# Mutating a nanobody against ribosomal protein bS6

Target, small ribosomal subunit protein bS6 from the Patescibacteria group: MRKYRLILVLKSDIKKEEKQKLLDDVKKWAGKISEEKVEEIGEKKFAYTIKHEKKGDYVMIRFSSERVEGDLEKRILMQNSVLRHLLIRD

Starting nanobody, 126 residues: QVQLVESGGGLVQAGGSLRLSCAVSGRTFSRVHVGWFRQAPGKEREFVAGIKSGGGSTYVADSAKGRFTISRDNAKNSVYLQMDSLKPEDTALYYCAAVQTDTDIDEELWQFANYWGQGTQVTVSS

Predicted structure:
Amino acid sequence: MRKYRLILVLKSDIKKEEKQKLLDDVKKWAGKISEEKVEEIGEKKFAYTIKHEKKGDYVMIRFSSERVEGDLEKRILMQNSVLRHLLIRD
Amino acid sequence: QVQLVESGGGLVQAGGSLRLSCAVSGRTFSRVHVGWFRQAPGKEREFVAGIKSGGGSTYVADSAKGRFTISRDNAKNSVYLQMDSLKPEDTALYYCAAVQTDTDIDEELWQFANYWGQGTQVTVSS
């Protein structure tokens, strides 16, 4: 069992329903996970522009997994609402 | 787990140079990206420079560009911050930090590092 943190930087204008669906999808794409916890970090301005955005909504998902699905990050990269992500193994 | 130990701080005159070292614990060195942060009294901690694992890309904050160089020595499991042309405003406690990730990382994301050293003091006198 390994602990992970997944940071998502979302478009700040994402609608609440779209955000919830994205978070649910990301948890499913990660595969068999446990002890998941979503932490809302909040809106932050960037030092520079990312995909024509000057700010983003930061969310962190903590979870445990024996093996994260190999295509998780690829699926995240395909989401237009995600400006950046970072998957950290603790 | 990753452990980080900084060294090389000290007192130096403006215009001088120092080399900071960050020793990273054992077998995990090749898998971590390492960054340097600094914090002056009464100020927020700020990113200074970072180097990706595997001898990868380096990043240097605008305030340090042209003056600071980050490098890594895989044989010694160490990361170095070479600081040249030092100014009094460079006075701060310097921390190294590490993050283990396969994700591409940049200046905005180094702050989420989960391993931090205790810091080494750099004081630049005028």

The site lies mainly on the target's strands, including Ile7, Ile41, Tyr58 and the run from Arg84 to Arg89. Helical Glu73 and loop residues Phe46, Ala47, Tyr48 and Asp90 also take part. The starting nanobody meets this surface through CDR3. Numbering is sequential along each chain and follows no antibody scheme.

Every structure and outcome here is computed, and none is measured. Each step mutates the parent sequence, meaning the best design so far.

## Step 1: histidine 33 to serine

According to the prediction, the Ser33 variant binds far better than the starting nanobody. Neither side chain at this CDR1 position makes steady target contact. Elsewhere, binder Arg27 gains a hydrogen bond to the backbone of target Asp90, binder Gln100 packs against target Arg89, and binder Asn114 loses its hydrogen bond to Asp90. The effect looks indirect, perhaps because a smaller residue lets the loops settle differently. This variant becomes the parent sequence.

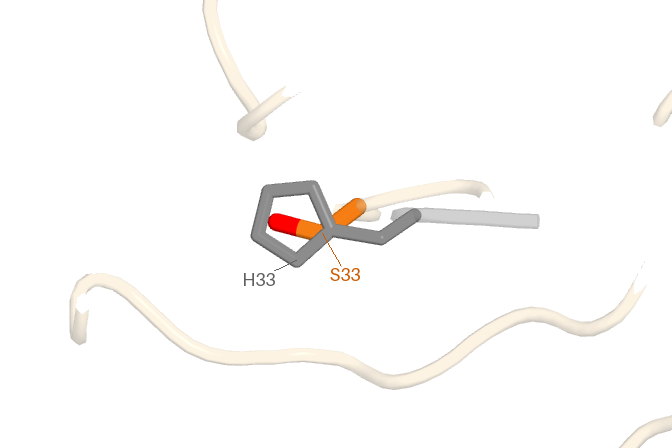
Histidine 33 to serine, with the old side chain gray and the new one orange; target residues are blue in close-ups, but none is near enough to appear here. Here and below, any dashes link polar atoms that lie close in one sampled model; the text goes by what most predictions agree on, which may be fewer bonds.

## Step 2: leucine 109 to threonine

This CDR3 mutation weakens predicted affinity. Threonine still touches target Leu86, as leucine does, and binder Glu108 and Asn114 gain hydrogen bonds to target Tyr58 and Asp90, respectively. These do not compensate, plausibly because a shorter, more polar side chain covers Leu86 less well. Leu109 stays.

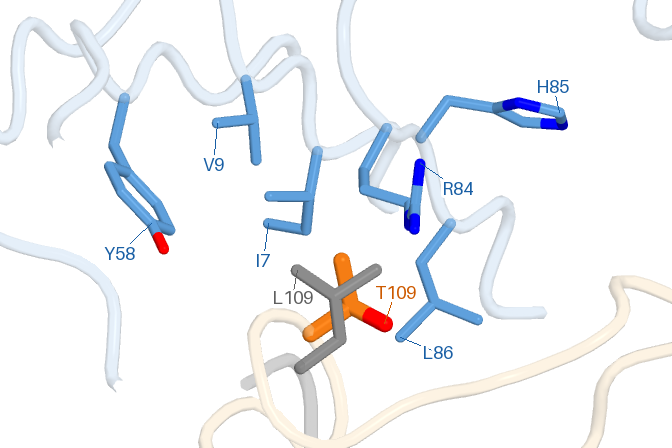
Leucine 109 to threonine, near target Ile7, Tyr58 and Leu86.

## Step 3: valine 99 to isoleucine

With isoleucine at CDR3 position 99, modelled binding stays about level. Both branched hydrophobic residues rest against target Ile88, and the extra carbon finds no new partner. The parent sequence keeps valine.

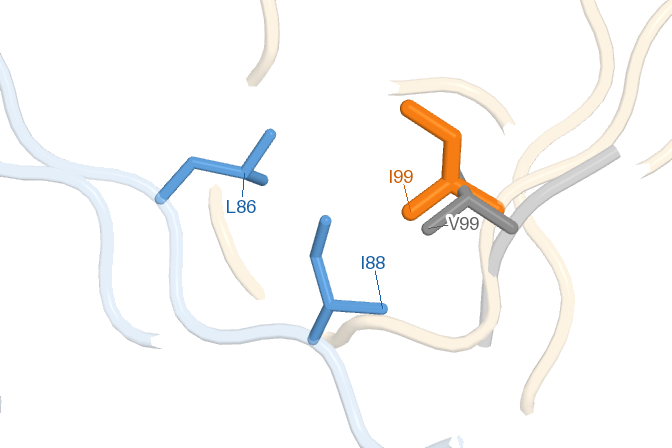
Valine 99 to isoleucine, with target Leu86 and Ile88.

## Step 4: arginine 27 to tyrosine, leucine 109 to isoleucine

Next to the parent sequence, this variant is predicted to bind far worse. In CDR1, tyrosine removes Arg27's like-charge approach to target Arg89, but also its hydrogen bond to the Asp90 backbone, leaving no steady contact. Ile109 retains target Leu86 and adds Arg84. Binder Ile105 loses Leu86, while Asn114 regains its bond to Asp90. This step cannot apportion the loss between the mutations, and both are dropped.

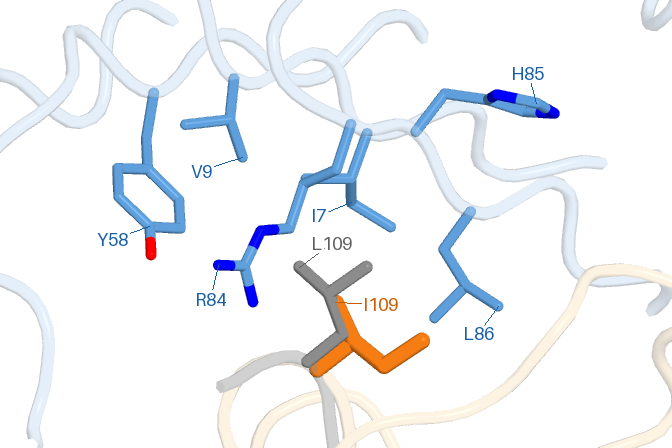
Leucine 109 to isoleucine, near target Arg84, His85 and Leu86.

## Step 5: glutamate 108 to phenylalanine

The computed verdict on Phe108 is greatly reduced binding. In CDR3, Glu108 lies against target Phe46 and hydrogen-bonds to the backbone of Ala47. The variant has no reliable docked arrangement, so its contacts are unknown. A phenyl ring cannot accept that hydrogen bond and may also be too bulky. Glutamate stays.

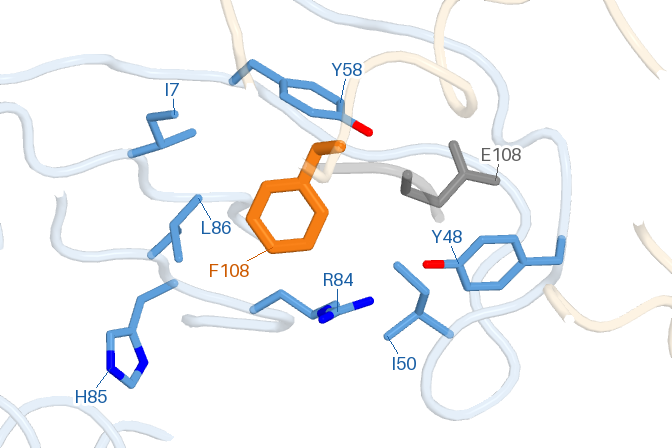
Glutamate 108 to phenylalanine, near target Tyr48, Ile50 and Tyr58.

## Step 6: aspartate 104 to threonine, leucine 109 to arginine

For this CDR3 pair, predicted binding deteriorates sharply relative to the parent sequence. Asp104 only grazes target His85, whereas Leu109 packs against target Leu86. The variant cannot be placed with confidence. Arginine would bring a positive charge near hydrophobic Leu86 and positive Arg84, but losing Asp104 could matter too. Neither mutation is kept.

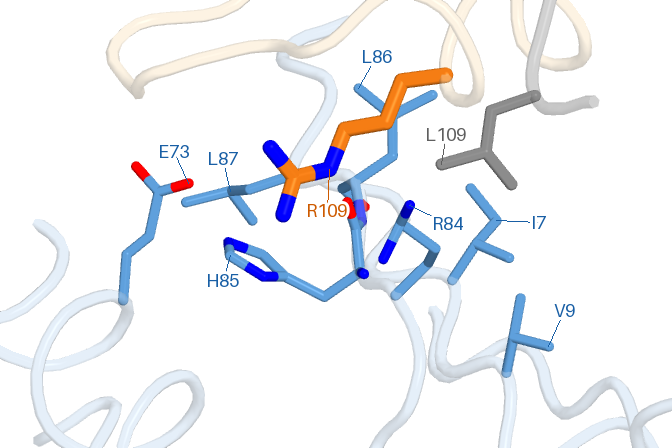
Leucine 109 to arginine, with the variant overlaid on the earlier design's pose near target Arg84 and Leu86.

## Step 7: glutamate 107 to glutamine, glutamate 108 to aspartate

The prediction has this variant binding better than the parent sequence. Gln107 lies against target Tyr48 as glutamate does, but without the charge. Asp108 preserves the Phe46 contact and the hydrogen bond to the Ala47 backbone, and also packs against Ala47. Binder Asp106 adds packing against target Arg84, and Asn114 bonds to Asp90 again. A shorter acid may fit this target loop more snugly, though the two CDR3 mutations cannot be credited separately. Both are carried forward.

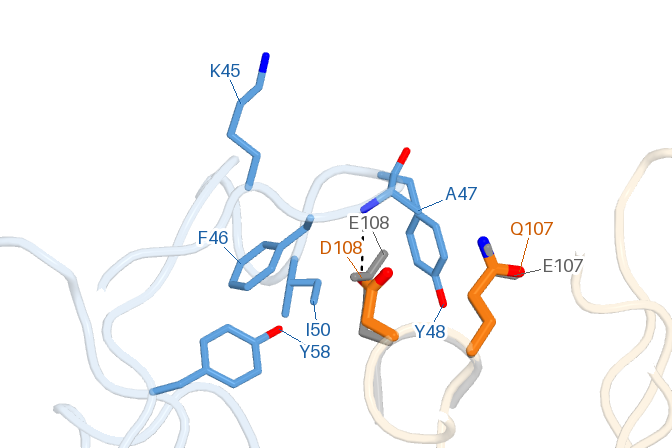
Glutamate 107 to glutamine and glutamate 108 to aspartate, beside target Phe46, Ala47 and Tyr48.

## Step 8: leucine 109 to aspartate

Aspartate here lowers expected affinity. Leu109 now touches both Arg84 and Leu86 on the target; Asp109 keeps Leu86 and forms a salt bridge with Arg84. Binder Asp104 gains a backbone hydrogen bond to Arg84 and Phe112 reaches Leu86, but Ile105 loses Leu86. The cost of putting a carboxylate against a hydrophobic surface probably outweighs the new polar contacts. Leucine is retained.

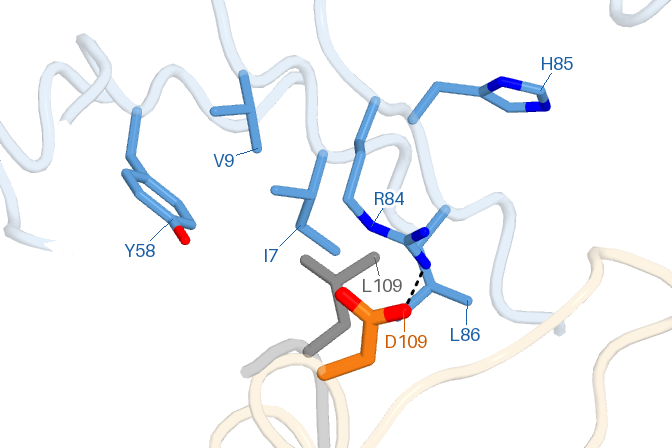
Leucine 109 to aspartate, near target Arg84 and Leu86.

## Step 9: tyrosine 115 to leucine

With Leu115 in place, predicted binding falls steeply. Tyr115, in CDR3, only brushes target Asp90, yet the variant yields no trustworthy complex. So light a contact does not explain the loss; the ring may instead support the loop's shape. Tyrosine stays.

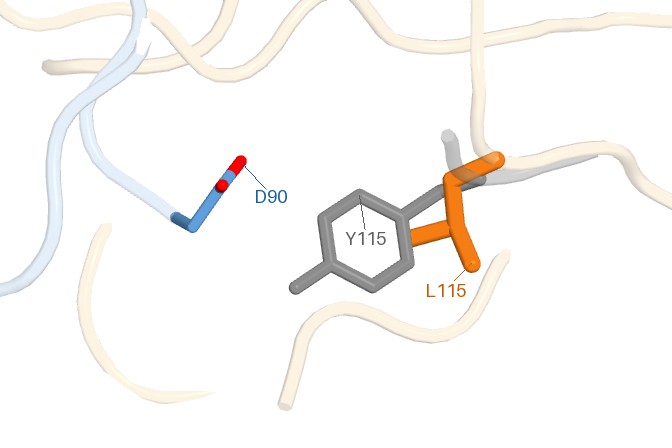
Tyrosine 115 to leucine, with the variant superimposed on the earlier design's pose near target Asp90.

## Step 10: isoleucine 105 to aspartate

Compared with the parent sequence, the Asp105 variant is modelled to bind far worse. Ile105 supplies part of CDR3's hydrophobic cover over target Leu86, and with aspartate no dependable pose emerges. A small charged group is probably a poor substitute on that nonpolar surface. The mutation is discarded.

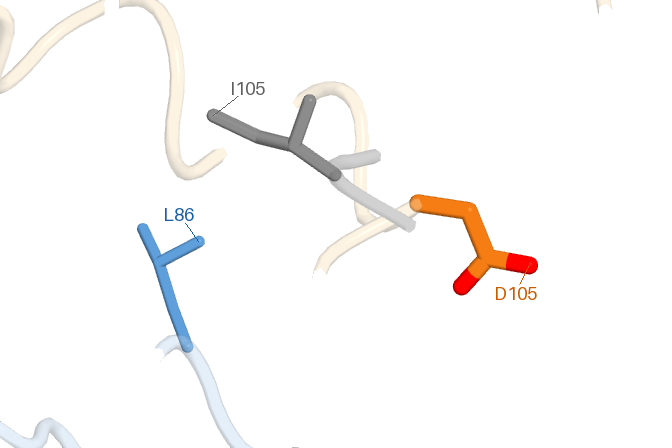
Isoleucine 105 to aspartate, with the variant overlaid on the earlier design's pose beside target Leu86.

## Step 11: threonine 103 to methionine

The verdict on Met103 is a large drop in predicted binding. Thr103, in CDR3, hydrogen-bonds to target Glu73 and the Leu87 backbone while packing against His85 and Leu86. Methionine touches all four residues but makes neither hydrogen bond. Bulk apparently cannot replace a hydroxyl between these polar partners. The parent sequence is unchanged.

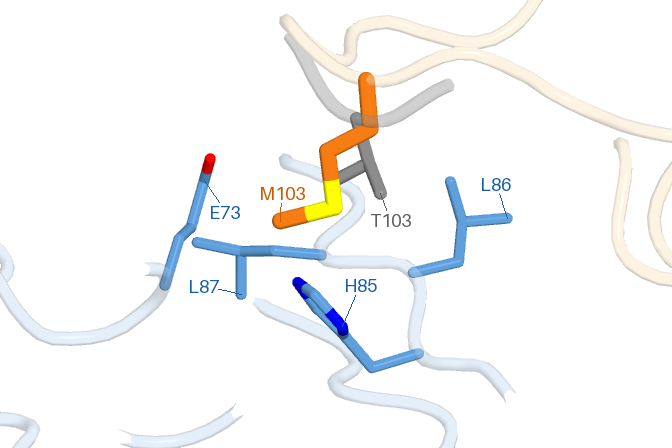
Threonine 103 to methionine, among target Glu73, His85, Leu86 and Leu87.

## Step 12: threonine 103 to serine

For Ser103, computed binding improves on the parent sequence. Serine preserves threonine's hydrogen bonds to target Glu73 and Leu87 and its packing against Leu86, giving up only His85. The gain comes even though binder Asp102 now sits near the like-charged Glu73. Together with the methionine result, this suggests that the hydroxyl matters and that less bulk helps it fit. Ser103 joins the parent sequence.

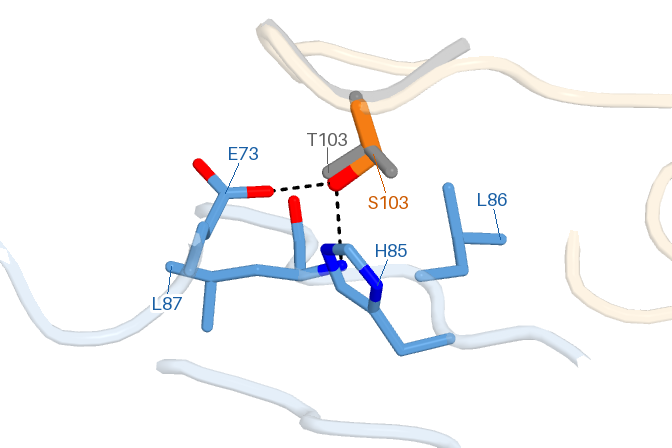
Threonine 103 to serine, among target Glu73, His85, Leu86 and Leu87.

## Step 13: tyrosine 59 to lysine

According to the model, the Lys59 variant binds far worse than the parent sequence. Binder Tyr59, in CDR2, makes only glancing contact with target Tyr48, and the variant's placement is uncertain. The contacts leave this unexplained, although the ring might help organize the nanobody's own binding face. Tyr59 is kept.

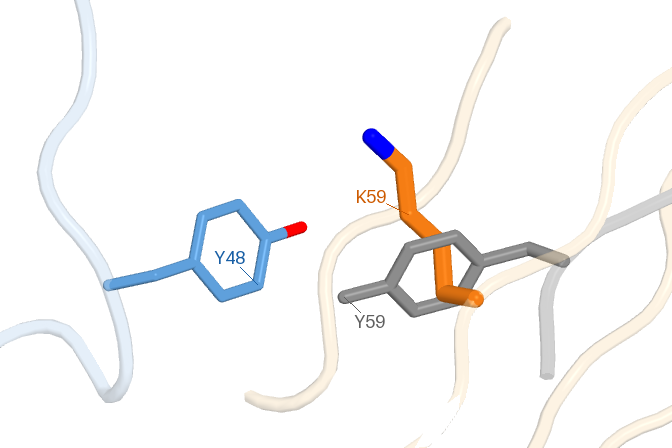
Tyrosine 59 to lysine, near target Tyr48.

## Step 14: leucine 109 to isoleucine

On its own, this mutation greatly weakens predicted affinity. Isoleucine touches target Leu86 just as leucine does, but binder Ile105 loses Leu86 and Asp108 loses target Phe46. Relief of the like-charge approach between binder Asp102 and target Glu73 does not offset this. Branching closer to the backbone may displace neighboring CDR3 residues, so hydrophobicity alone seems insufficient. Leucine remains.

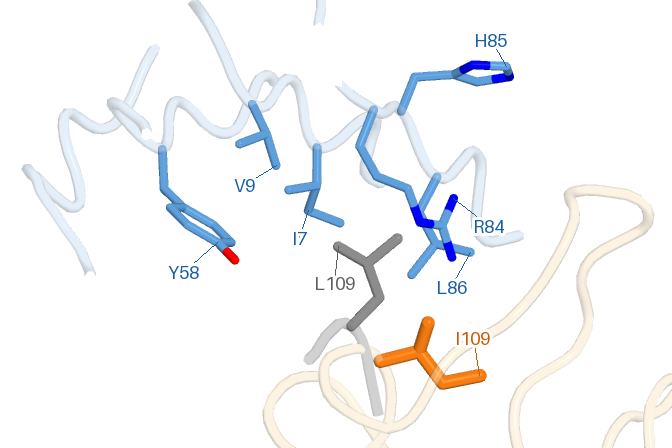
Leucine 109 to isoleucine, near target Ile7, Tyr58 and Leu86.

## Step 15: aspartate 106 to tyrosine, phenylalanine 112 to isoleucine

With both CDR3 mutations in place, expected binding falls a long way. Tyr106 replaces a salt bridge to target Arg84 with simple packing. Phe112 spans target Ile7, Ile41 and Tyr58, and its backbone hydrogen-bonds to Arg5; Ile112 keeps only Ile7 and shifts toward Leu86 and Ile88.

Binder Asp108 and Leu109 pick up target Tyr58, but Asp108 loses Phe46 and its Ala47 hydrogen bond, and Arg27 loses its bond to Asp90. Either mutation could drive this rearrangement, and neither is adopted.

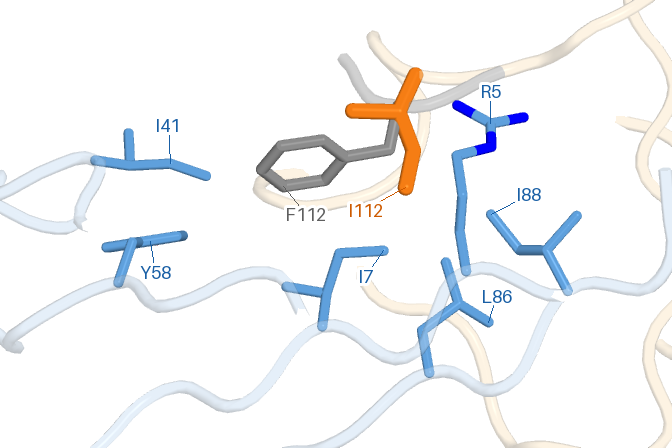
Phenylalanine 112 to isoleucine, near target Arg5, Ile7, Ile41 and Tyr58.

## Step 16: phenylalanine 112 to asparagine, asparagine 114 to histidine

Next to the parent sequence, this variant has far worse predicted binding, and no convincing pose is found. Small, polar asparagine seems ill suited to the hydrophobic patch Phe112 covers, while histidine may disturb Asn114's hydrogen bond to target Asp90. The two effects cannot be separated, and both mutations are dropped.

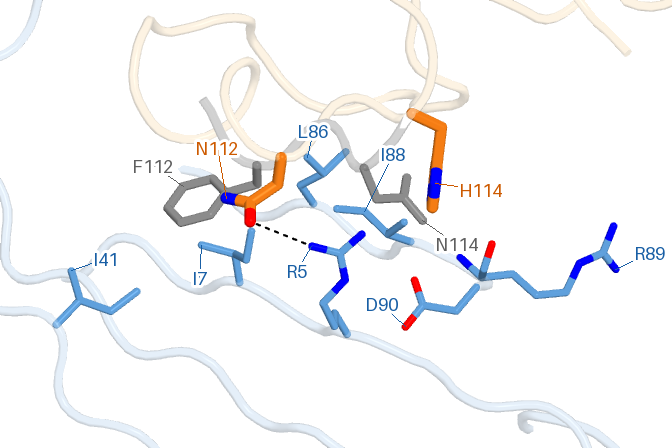
Phenylalanine 112 to asparagine and asparagine 114 to histidine, near target Ile7, Ile41 and Asp90.

## The final design

The best design overall comes from step 12: QVQLVESGGGLVQAGGSLRLSCAVSGRTFSRVSVGWFRQAPGKEREFVAGIKSGGGSTYVADSAKGRFTISRDNAKNSVYLQMDSLKPEDTALYYCAAVQTDSDIDQDLWQFANYWGQGTQVTVSS

It carries histidine 33 to serine, threonine 103 to serine, glutamate 107 to glutamine and glutamate 108 to aspartate. It is predicted to bind far better than the starting nanobody, with a confidently modelled interface.

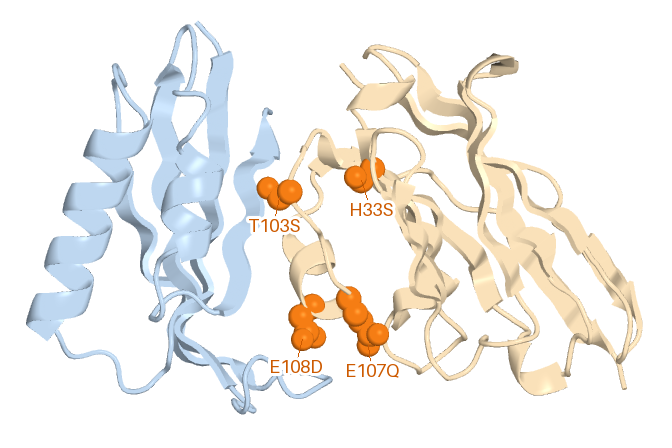
The final complex, with the target pale blue, the binder pale orange and side chains that differ from the start as orange spheres.

## What this target wants from a binder

The predictions favor a CDR3 that covers the target's hydrophobic strand residues. Binder Ile105 and Leu109 cover Leu86, with leucine preferred over every alternative tried at 109. Valine or isoleucine at 99 suits Ile88. Phe112 spans Ile7, Ile41 and Tyr58, although its replacements are tested only in pairs.

Around this core, the models favor compact polar residues. A small hydroxyl at binder position 103 links target Glu73 and the Leu87 backbone, which binder Thr101 also engages. Asp106 pairs with target Arg84, and Asp108, introduced with Gln107, bonds to the Ala47 backbone. Binder Arg27, Gln100 and Asn114 meet the target's Arg89–Asp90 end, and framework Asp62 hydrogen-bonds to Tyr48.

The predictions argue against charges over Leu86 and against bulky nonpolar residues at 103 or 108. They also favor serine at 33 and keeping Tyr59 and Tyr115, three binder positions that matter despite little or no direct contact.